# Substitutions in a nanobody against ChaB

The target is the cation transport regulator ChaB.

Target sequence: MPYKSRSALPEAVKSHLPKHAQDIYLAAFNHAWEEYKNPEDRRGDESREEVAHKVAWAAVKQKYQKSGDDWVEK

Starting nanobody, numbered sequentially along the chain: DVQLVESGGGLVQPGGSLRLSCAASGRTSSSSIYGWFRQAPGKAREFVVAIDGDGDTADAVSLEGRFTISRDNAKNTVYLQINSLRPEDTAVYYCASMFSGPLYTRYTEKDFDYWGQGTLVTVSS

The two are predicted to dock like this:
């Protein structure tokens, strides 16, 4: 698992997302990391990390929306 | 990993213009966010401008209009156009990158994962 806890998340994630959204990000990232470990399961030349970050942000956006530099529940 | 190499710095007169380049190599991505920071002598490194994978940009409020970021994904290169140069723009300019994500108007150097070595811009009267 590339991130063990919220504290290990990238600073840009921790400093802008509320804790519940960070939990969504963490779970989605780690799941996608395992799901896309093989390059043939990815689109184009995306790296494993890039795909996992994209999936994590998509999961956050299901329940949160960006308001300026902050995020609020939908 | 990503390597970033800035170029285009030099000595310019006030009122002039300069275009900095940042060549990215390694595990680059069209979805990465690239940013420019600068550090004047005796000051902290400060955010200037950033561009995301869709080409949207965000800049520090006090610098709007004089600093324009662009990117060329085919060349893996990011540019900073600096117009109407002033002596207070004298600084080392750094290119930085991070994974894809939302574009913000505020960043610190901790937000970015990869950094170049910098290119010096000197504006002298």
């Amino acid at each position: 698992m590339p991130y063990k806890s919220r504290s290990a998340l990238p600073e840009a994630v921790k400093s802008h997302l509320p804790k519940h959204a960070q939990d969504i990000y963490l779970a989605a990232f780690n799941h996608a990391w395992e799901e896309y470990k093989n390059p043939e399961d990815r689109r184009g030349d995306e790296s494993r990390e890039e795909v996992a970050h994209k999936v994590a942000w998509a999961a956050v956006k299901q329940k949160y929306q960006k308001s300026g530099d902050d995020w609020v529940e939908k | 990993d990503v390597q970033l190499v800035e170029s285009g710095g030099g000595l310019v007169q006030p009122g002039g213009s300069l275009r900095l380049s940042c060549a990215a190599s390694g595990r680059t991505s069209s979805s990465s966010i690239y940013g420019w920071f600068r550090q004047a002598p005796g000051k902290a490194r400060e955010f200037v401008v950033a561009i995301d994978g869709d080409g949207d940009t965000a800049d520090a409020v006090s610098l709007e209009g004089r600093f324009t970021i662009s990117r060329d994904n085919a060349k893996n290169t990011v540019y900073l156009q600096i117009n109407s140069l002033r002596p207070e723009d004298t600084a080392v300019y750094y290119c930085a990158s991070m994974f894809s994500g939302p574009l913000y108007t505020r960043y610190t150097e901790k937000d970015f994962d990869y950094w170049g070595q910098g290119t010096l811009v000197t504006v002298s009267s």

All structures and binding changes here come from a computational model that assesses predicted interfaces, and none is measured.

## R27K

R27K, in the binder's CDR1, is predicted to be neutral relative to the starting design, which serves as the reference. R27 forms a salt bridge with target E49, whereas the lysine only grazes target E50. Binder R106 also loses its packing against target D69. Since these losses have no clear cost, the E49 salt bridge appears dispensable in this setting. The reference keeps R27.

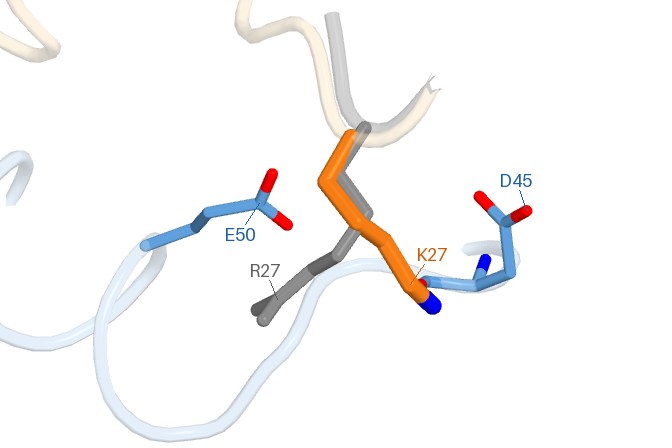
R27K near target D45 and E50, with the old binder laid onto the new pose; the old side chain is gray, the new one orange and target residues blue. These views use one predicted model apiece and draw its polar contacts as dashes; the text counts only contacts that most of the models share.

## Y104P

Computed binding goes down with Y104P in CDR3. The tyrosine lies against target H16, K66 and D69 and hydrogen-bonds to target W71, while the proline mutant cannot be placed reliably on the target. Proline restricts the backbone and removes its amide hydrogen, so a distorted loop is one plausible cause. The substitution is dropped.

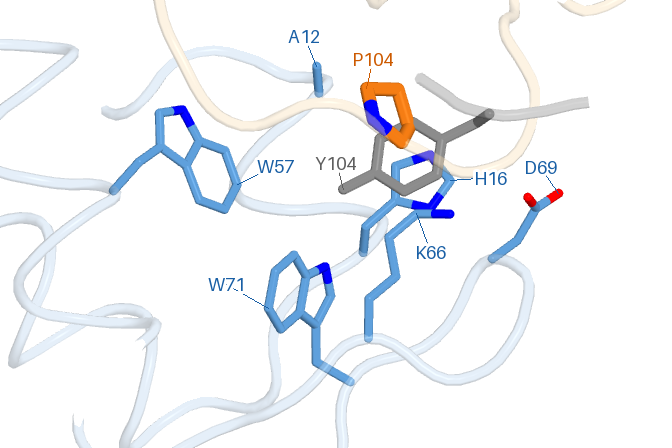
Y104P laid onto the earlier design's pose, with target A12, H16, W57, K66, D69 and W71.

## F99W

The CDR3 mutant F99W comes out ahead in the prediction. F99 rests against target H53, and tryptophan keeps that contact while extending to E49 and E50 on the same helix. The larger indole ring probably helps by covering more of the helix surface, where even charged side chains offer methylene groups to pack against. Binder R106 loses its packing with target D69, but this does not cancel the gain. The F99W mutant becomes the reference.

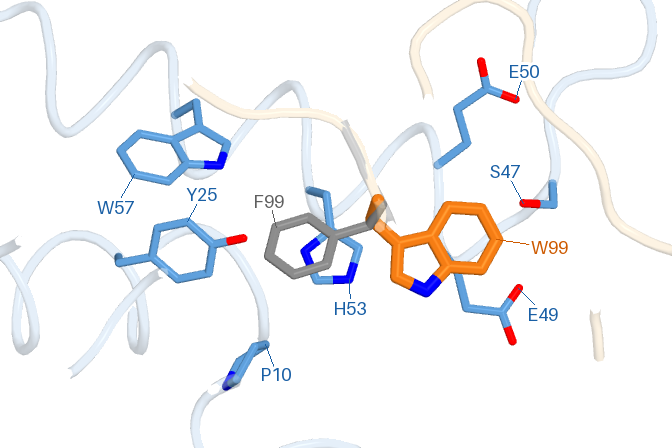
F99W with target P10, Y25, S47, E49, E50, H53 and W57.

## Y104P on the F99W background

With W99 in place, the predicted effect of Y104P is strongly negative. The tyrosine's contacts with target H16, K66, D69 and W71 again give way to a complex too uncertain to interpret. The broader packing at binder position 99 apparently cannot compensate for a proline in this part of CDR3. The reference is unchanged.

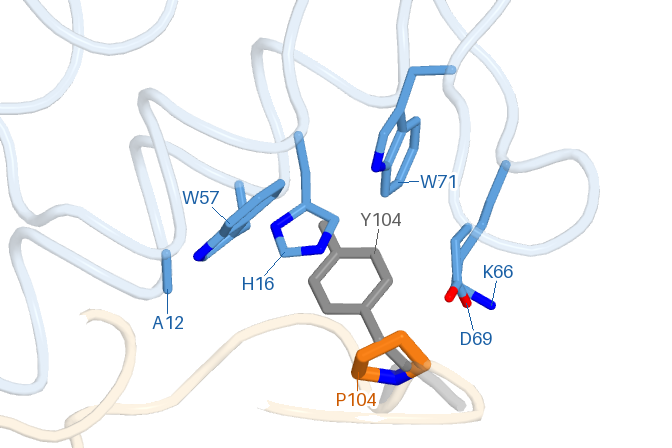
Y104P superposed on the pose of the F99W design, alongside target A12, H16, W57, K66, D69 and W71.

## T105V

T105V in CDR3 is predicted to be highly deleterious. T105 sits against target D69 and hydrogen-bonds to it through both backbone and side chain. Valine is nearly the same size but has a methyl in place of the hydroxyl, which suggests that the polar bond to D69 matters. The mutant yields no dependable binding geometry in which to check this, and T105 stays.

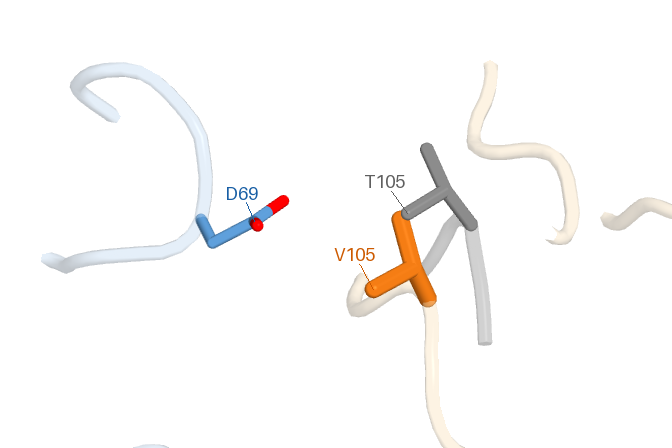
T105V beside target D69.

## D111N

Predicted binding is sharply reduced by D111N, also in CDR3. In the reference, D111 leans on target A12; with asparagine, the model finds no convincing arrangement of the complex. The substitution removes a negative charge while roughly preserving shape. Contact with an alanine does not explain such a large effect, although the charge might help organize the binder's loop. D111 is retained.

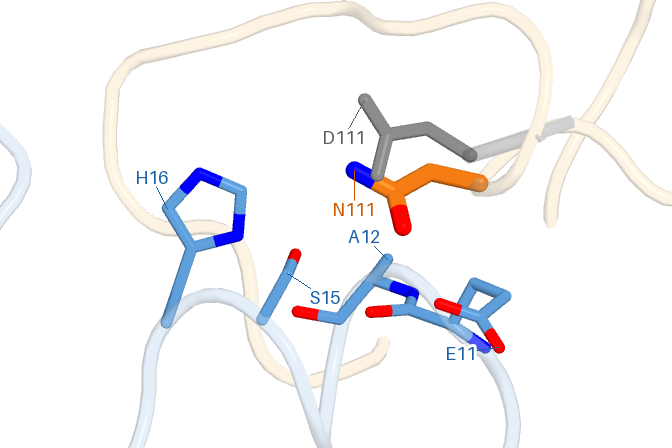
D111N laid onto the earlier design's pose, near target E11, A12, S15 and H16.

## P102I

The P102I mutant comes out far behind in the prediction. P102 in CDR3 nestles against target W57, K66 and W71, and the isoleucine version has no trustworthy placement. Proline rings often stack well on tryptophan, and they also hold the backbone in a narrow range of shapes. A branched side chain may sacrifice both advantages despite being hydrophobic. The substitution is not carried forward.

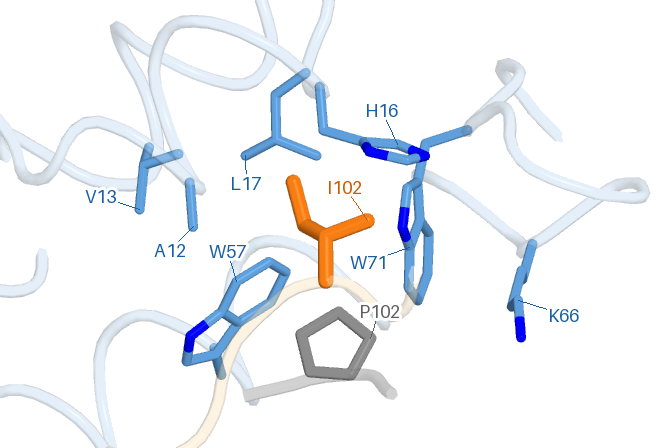
P102I among target A12, V13, H16, L17, W57, K66 and W71.

## Y104F

With Y104F, computed binding goes down steeply. Phenylalanine retains the ring that lies against target H16, K66 and D69 but lacks the hydroxyl available for hydrogen bonding to target W71. Losing that bond might be costly while a bulky ring still occupies the site. However, the mutant's position on the target is uncertain, so this does not establish that the bond itself is required. The reference stays as it is.

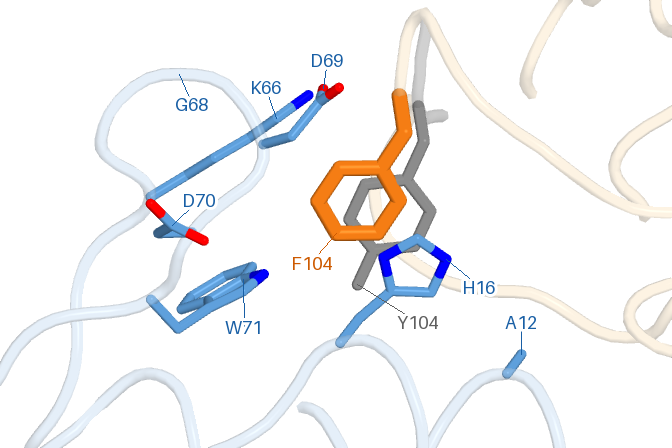
Y104F with target A12, H16, K66, G68, D69, D70 and W71.

## P102F

P102F has a strongly negative predicted effect. The proline's fit against target W57, K66 and W71 is not replaced by any credible modelled interface. An aromatic ring can pair well with tryptophans, but it needs room and a suitable orientation. Together with P102I, this result suggests that the site depends on proline's compact shape or rigid backbone more than on hydrophobic bulk. P102 remains.

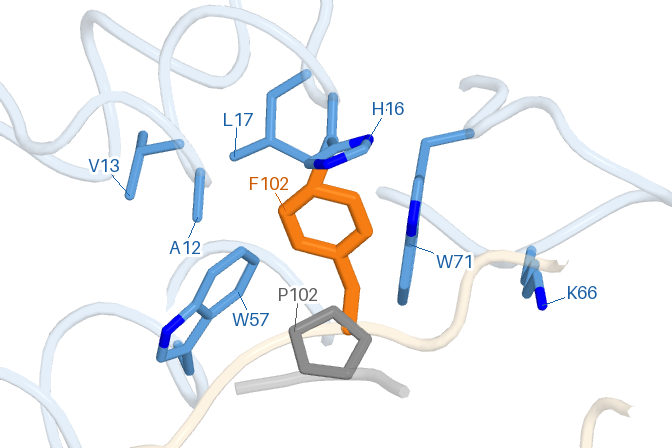
P102F surrounded by target A12, V13, H16, L17, W57, K66 and W71.

## S30A

Predicted binding is essentially unchanged by S30A in CDR1. Neither serine nor alanine makes a persistent contact with the target here, consistent with the hydroxyl contributing little. The neighboring binder residue S31 gains a hydrogen bond to target E50, without a clear overall benefit. The reference keeps S30.

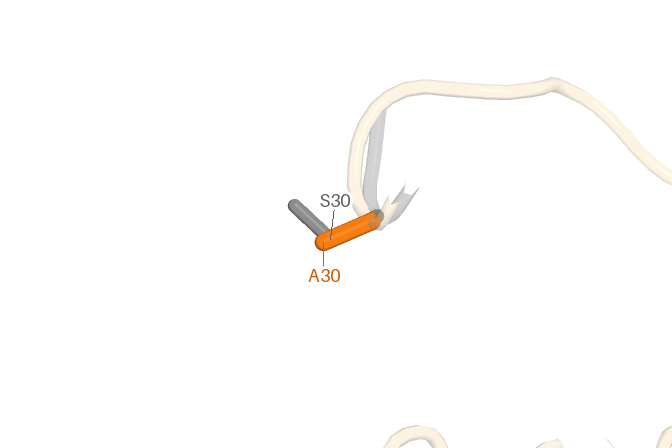
S30A, with no target residue close enough to be drawn.

## D113L

D113L, near the end of CDR3, is predicted to be beneficial. Neither the aspartate nor the leucine touches the target consistently, so the contacts do not explain the gain. Removing a negative charge could ease the approach to acidic parts of ChaB, or leucine could support the loop's conformation, but both ideas are conjecture. The reference is now F99W+D113L.

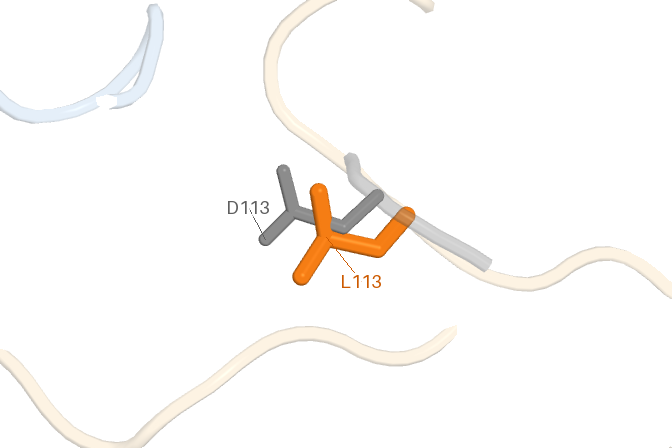
D113L, with no target residue within drawing distance.

## Y107H

Computed binding goes up with Y107H in CDR3. The tyrosine has no lasting contact with the target, and the histidine only brushes target H16. More changes elsewhere: binder S30 gains backbone and side-chain hydrogen bonds to target D45, and binder D111 gains a hydrogen bond to target H16. The benefit may therefore be indirect, with the smaller ring allowing the loops to settle differently. F99W+Y107H+D113L takes over as the reference.

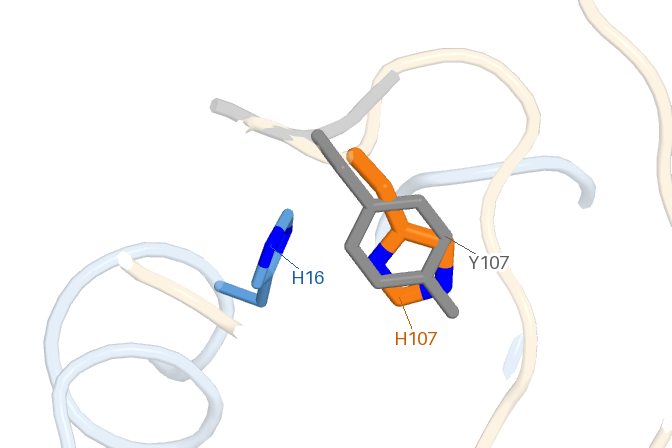
Y107H next to target H16.

## Y104H

Y104H comes out behind this reference in the prediction. Histidine stays against target H16 and D69 but gives up the tyrosine's contact with target K66 and its hydrogen bond to target W71.

The wider interface also shifts. Binder D54 gains a salt bridge with target K61, binder M98 meets target A12, and binder S100 hydrogen-bonds to the backbone of target H53. In CDR1, S30 loses its bonds to target D45 and S31 no longer rests on target E50. With changes in both directions, the contacts give no single cause for the decline. The substitution is set aside.

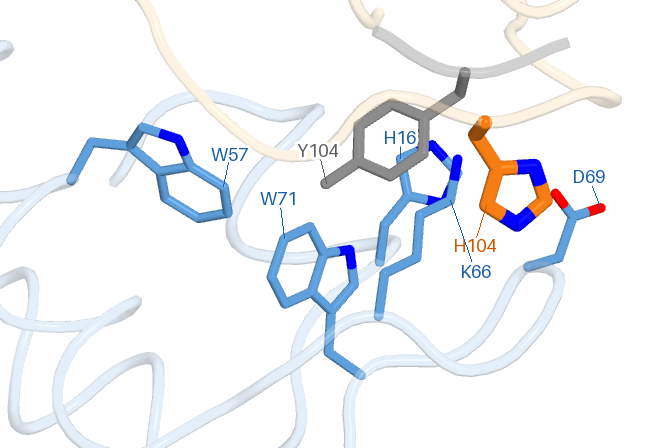
Y104H with target H16, W57, K66, D69 and W71.

## Y104V

Predicted binding is improved by Y104V. Like histidine, valine keeps contact with target H16 and D69 while losing the tyrosine's interactions with target K66 and W71. Binder D54 again pairs with target K61, and binder M98 with target A12. In CDR1, S29 gains a hydrogen bond to target E50, while S30 lets go of target D45 and S31 loses its packing on target E50.

Neither an aromatic ring nor the W71 hydrogen bond is therefore essential in this background. A compact, nonpolar, beta-branched residue may suit the site better than histidine or phenylalanine, without imposing proline's backbone constraint. That inference is tentative, because valine and histidine make very similar contacts, and phenylalanine and proline are tested only on earlier references. Y104V joins the reference.

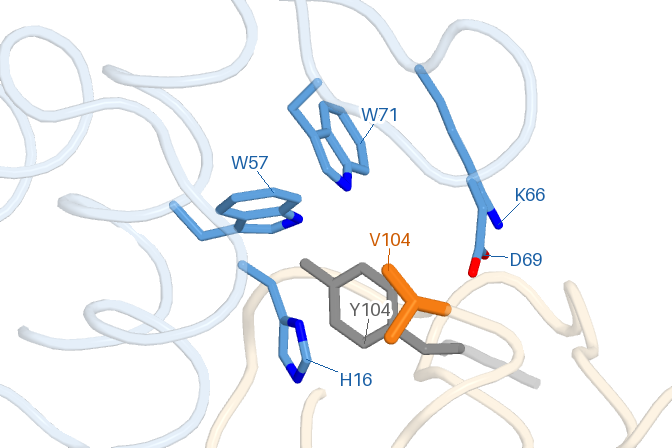
Y104V with target H16, W57, K66, D69 and W71.

## L103F

The CDR3 substitution L103F is predicted to be severely deleterious. L103 hydrogen-bonds to target K66 through its backbone, and the phenylalanine mutant has no well-defined position on the target. A backbone bond could in principle survive this change, so the contact alone does not account for the result. The larger ring may disturb the loop shape that presents the backbone to this target strand. L103 is kept.

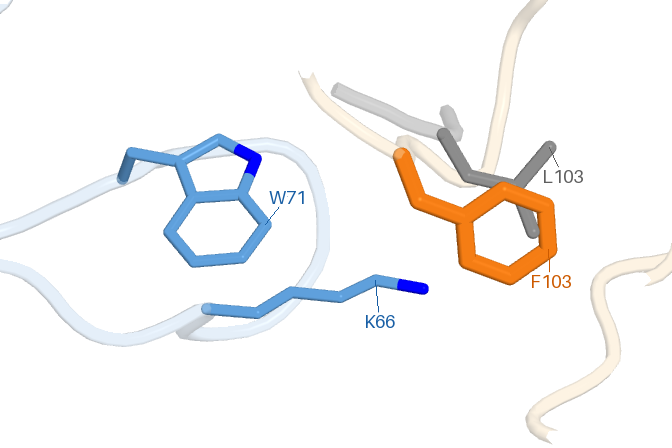
L103F near target K66 and W71.

## K110H

K110H in CDR3 comes out about level with the reference in the prediction. Lysine and histidine both make only glancing contact with target E11. The lysine forms no salt bridge there, which may be why exchanging it for a mostly uncharged ring matters little. The substitution is not adopted.

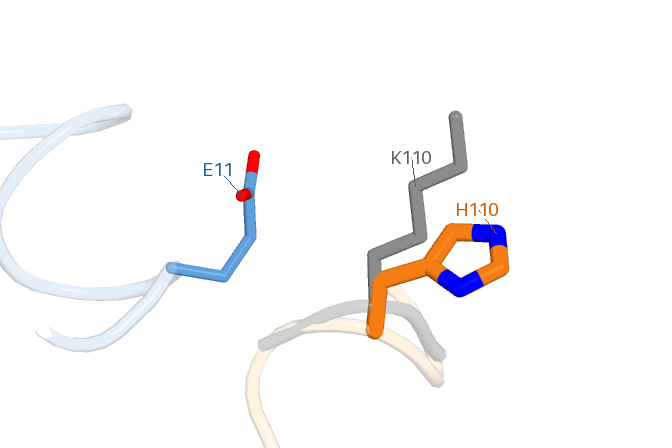
K110H beside target E11.

## F99W+Y104V+Y107H+D113L

The best design overall carries F99W+Y104V+Y107H+D113L, all in CDR3. It comes out far ahead of the starting nanobody in the prediction, and its interface is modelled with confidence.

Final sequence: DVQLVESGGGLVQPGGSLRLSCAASGRTSSSSIYGWFRQAPGKAREFVVAIDGDGDTADAVSLEGRFTISRDNAKNTVYLQINSLRPEDTAVYYCASMWSGPLVTRHTEKDFLYWGQGTLVTVSS

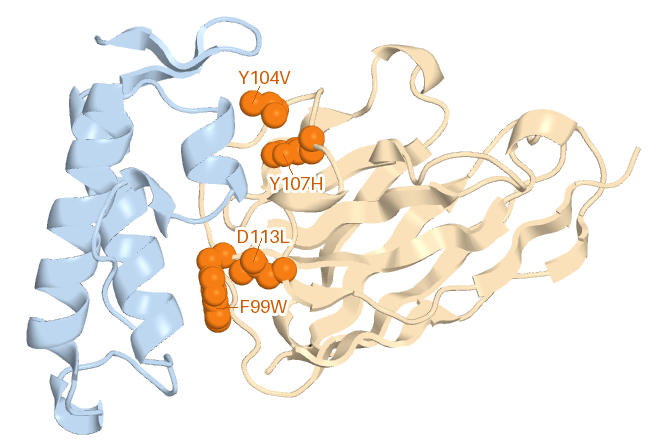
The whole final complex, with the target in pale blue, the binder in pale orange and the side chains that differ from the start as orange spheres.

## What the predictions favor against ChaB

The predictions favor an interface carried mainly by CDR3, with side-chain size matched to each site. Binder position 99 benefits from the broad ring of tryptophan across target E49, E50 and H53. Position 102 prefers proline, which in the final design sits among target A12, V13, H16, L17, W57 and W71. Leucine suits position 103, whose backbone bonds to target K66, and valine is the best residue tried at 104, against target H16 and D69.

Polar contacts surround this core. The target's acidic D69 appears to need the hydroxyl of binder T105, and binder R106 forms salt bridges with target D69 and D70. Aspartate is favored over asparagine at binder position 111, next to target A12 and H16. Outside CDR3, binder D54 pairs with target K61, while binder R27, S29 and S31 meet target E49, E50 and K54, respectively. The roles of S29, S31, D54 and R106 rest on modelled contacts alone, as none is substituted.

Histidine at binder position 107 and leucine at 113 each improve predicted binding with little or no direct contact, while R27K, S30A and K110H make no clear difference. The changes to avoid are isoleucine or phenylalanine at 102, phenylalanine at 103, and proline, phenylalanine or histidine at 104. The same goes for T105V and D111N, which look conservative by shape but sharply lower computed binding.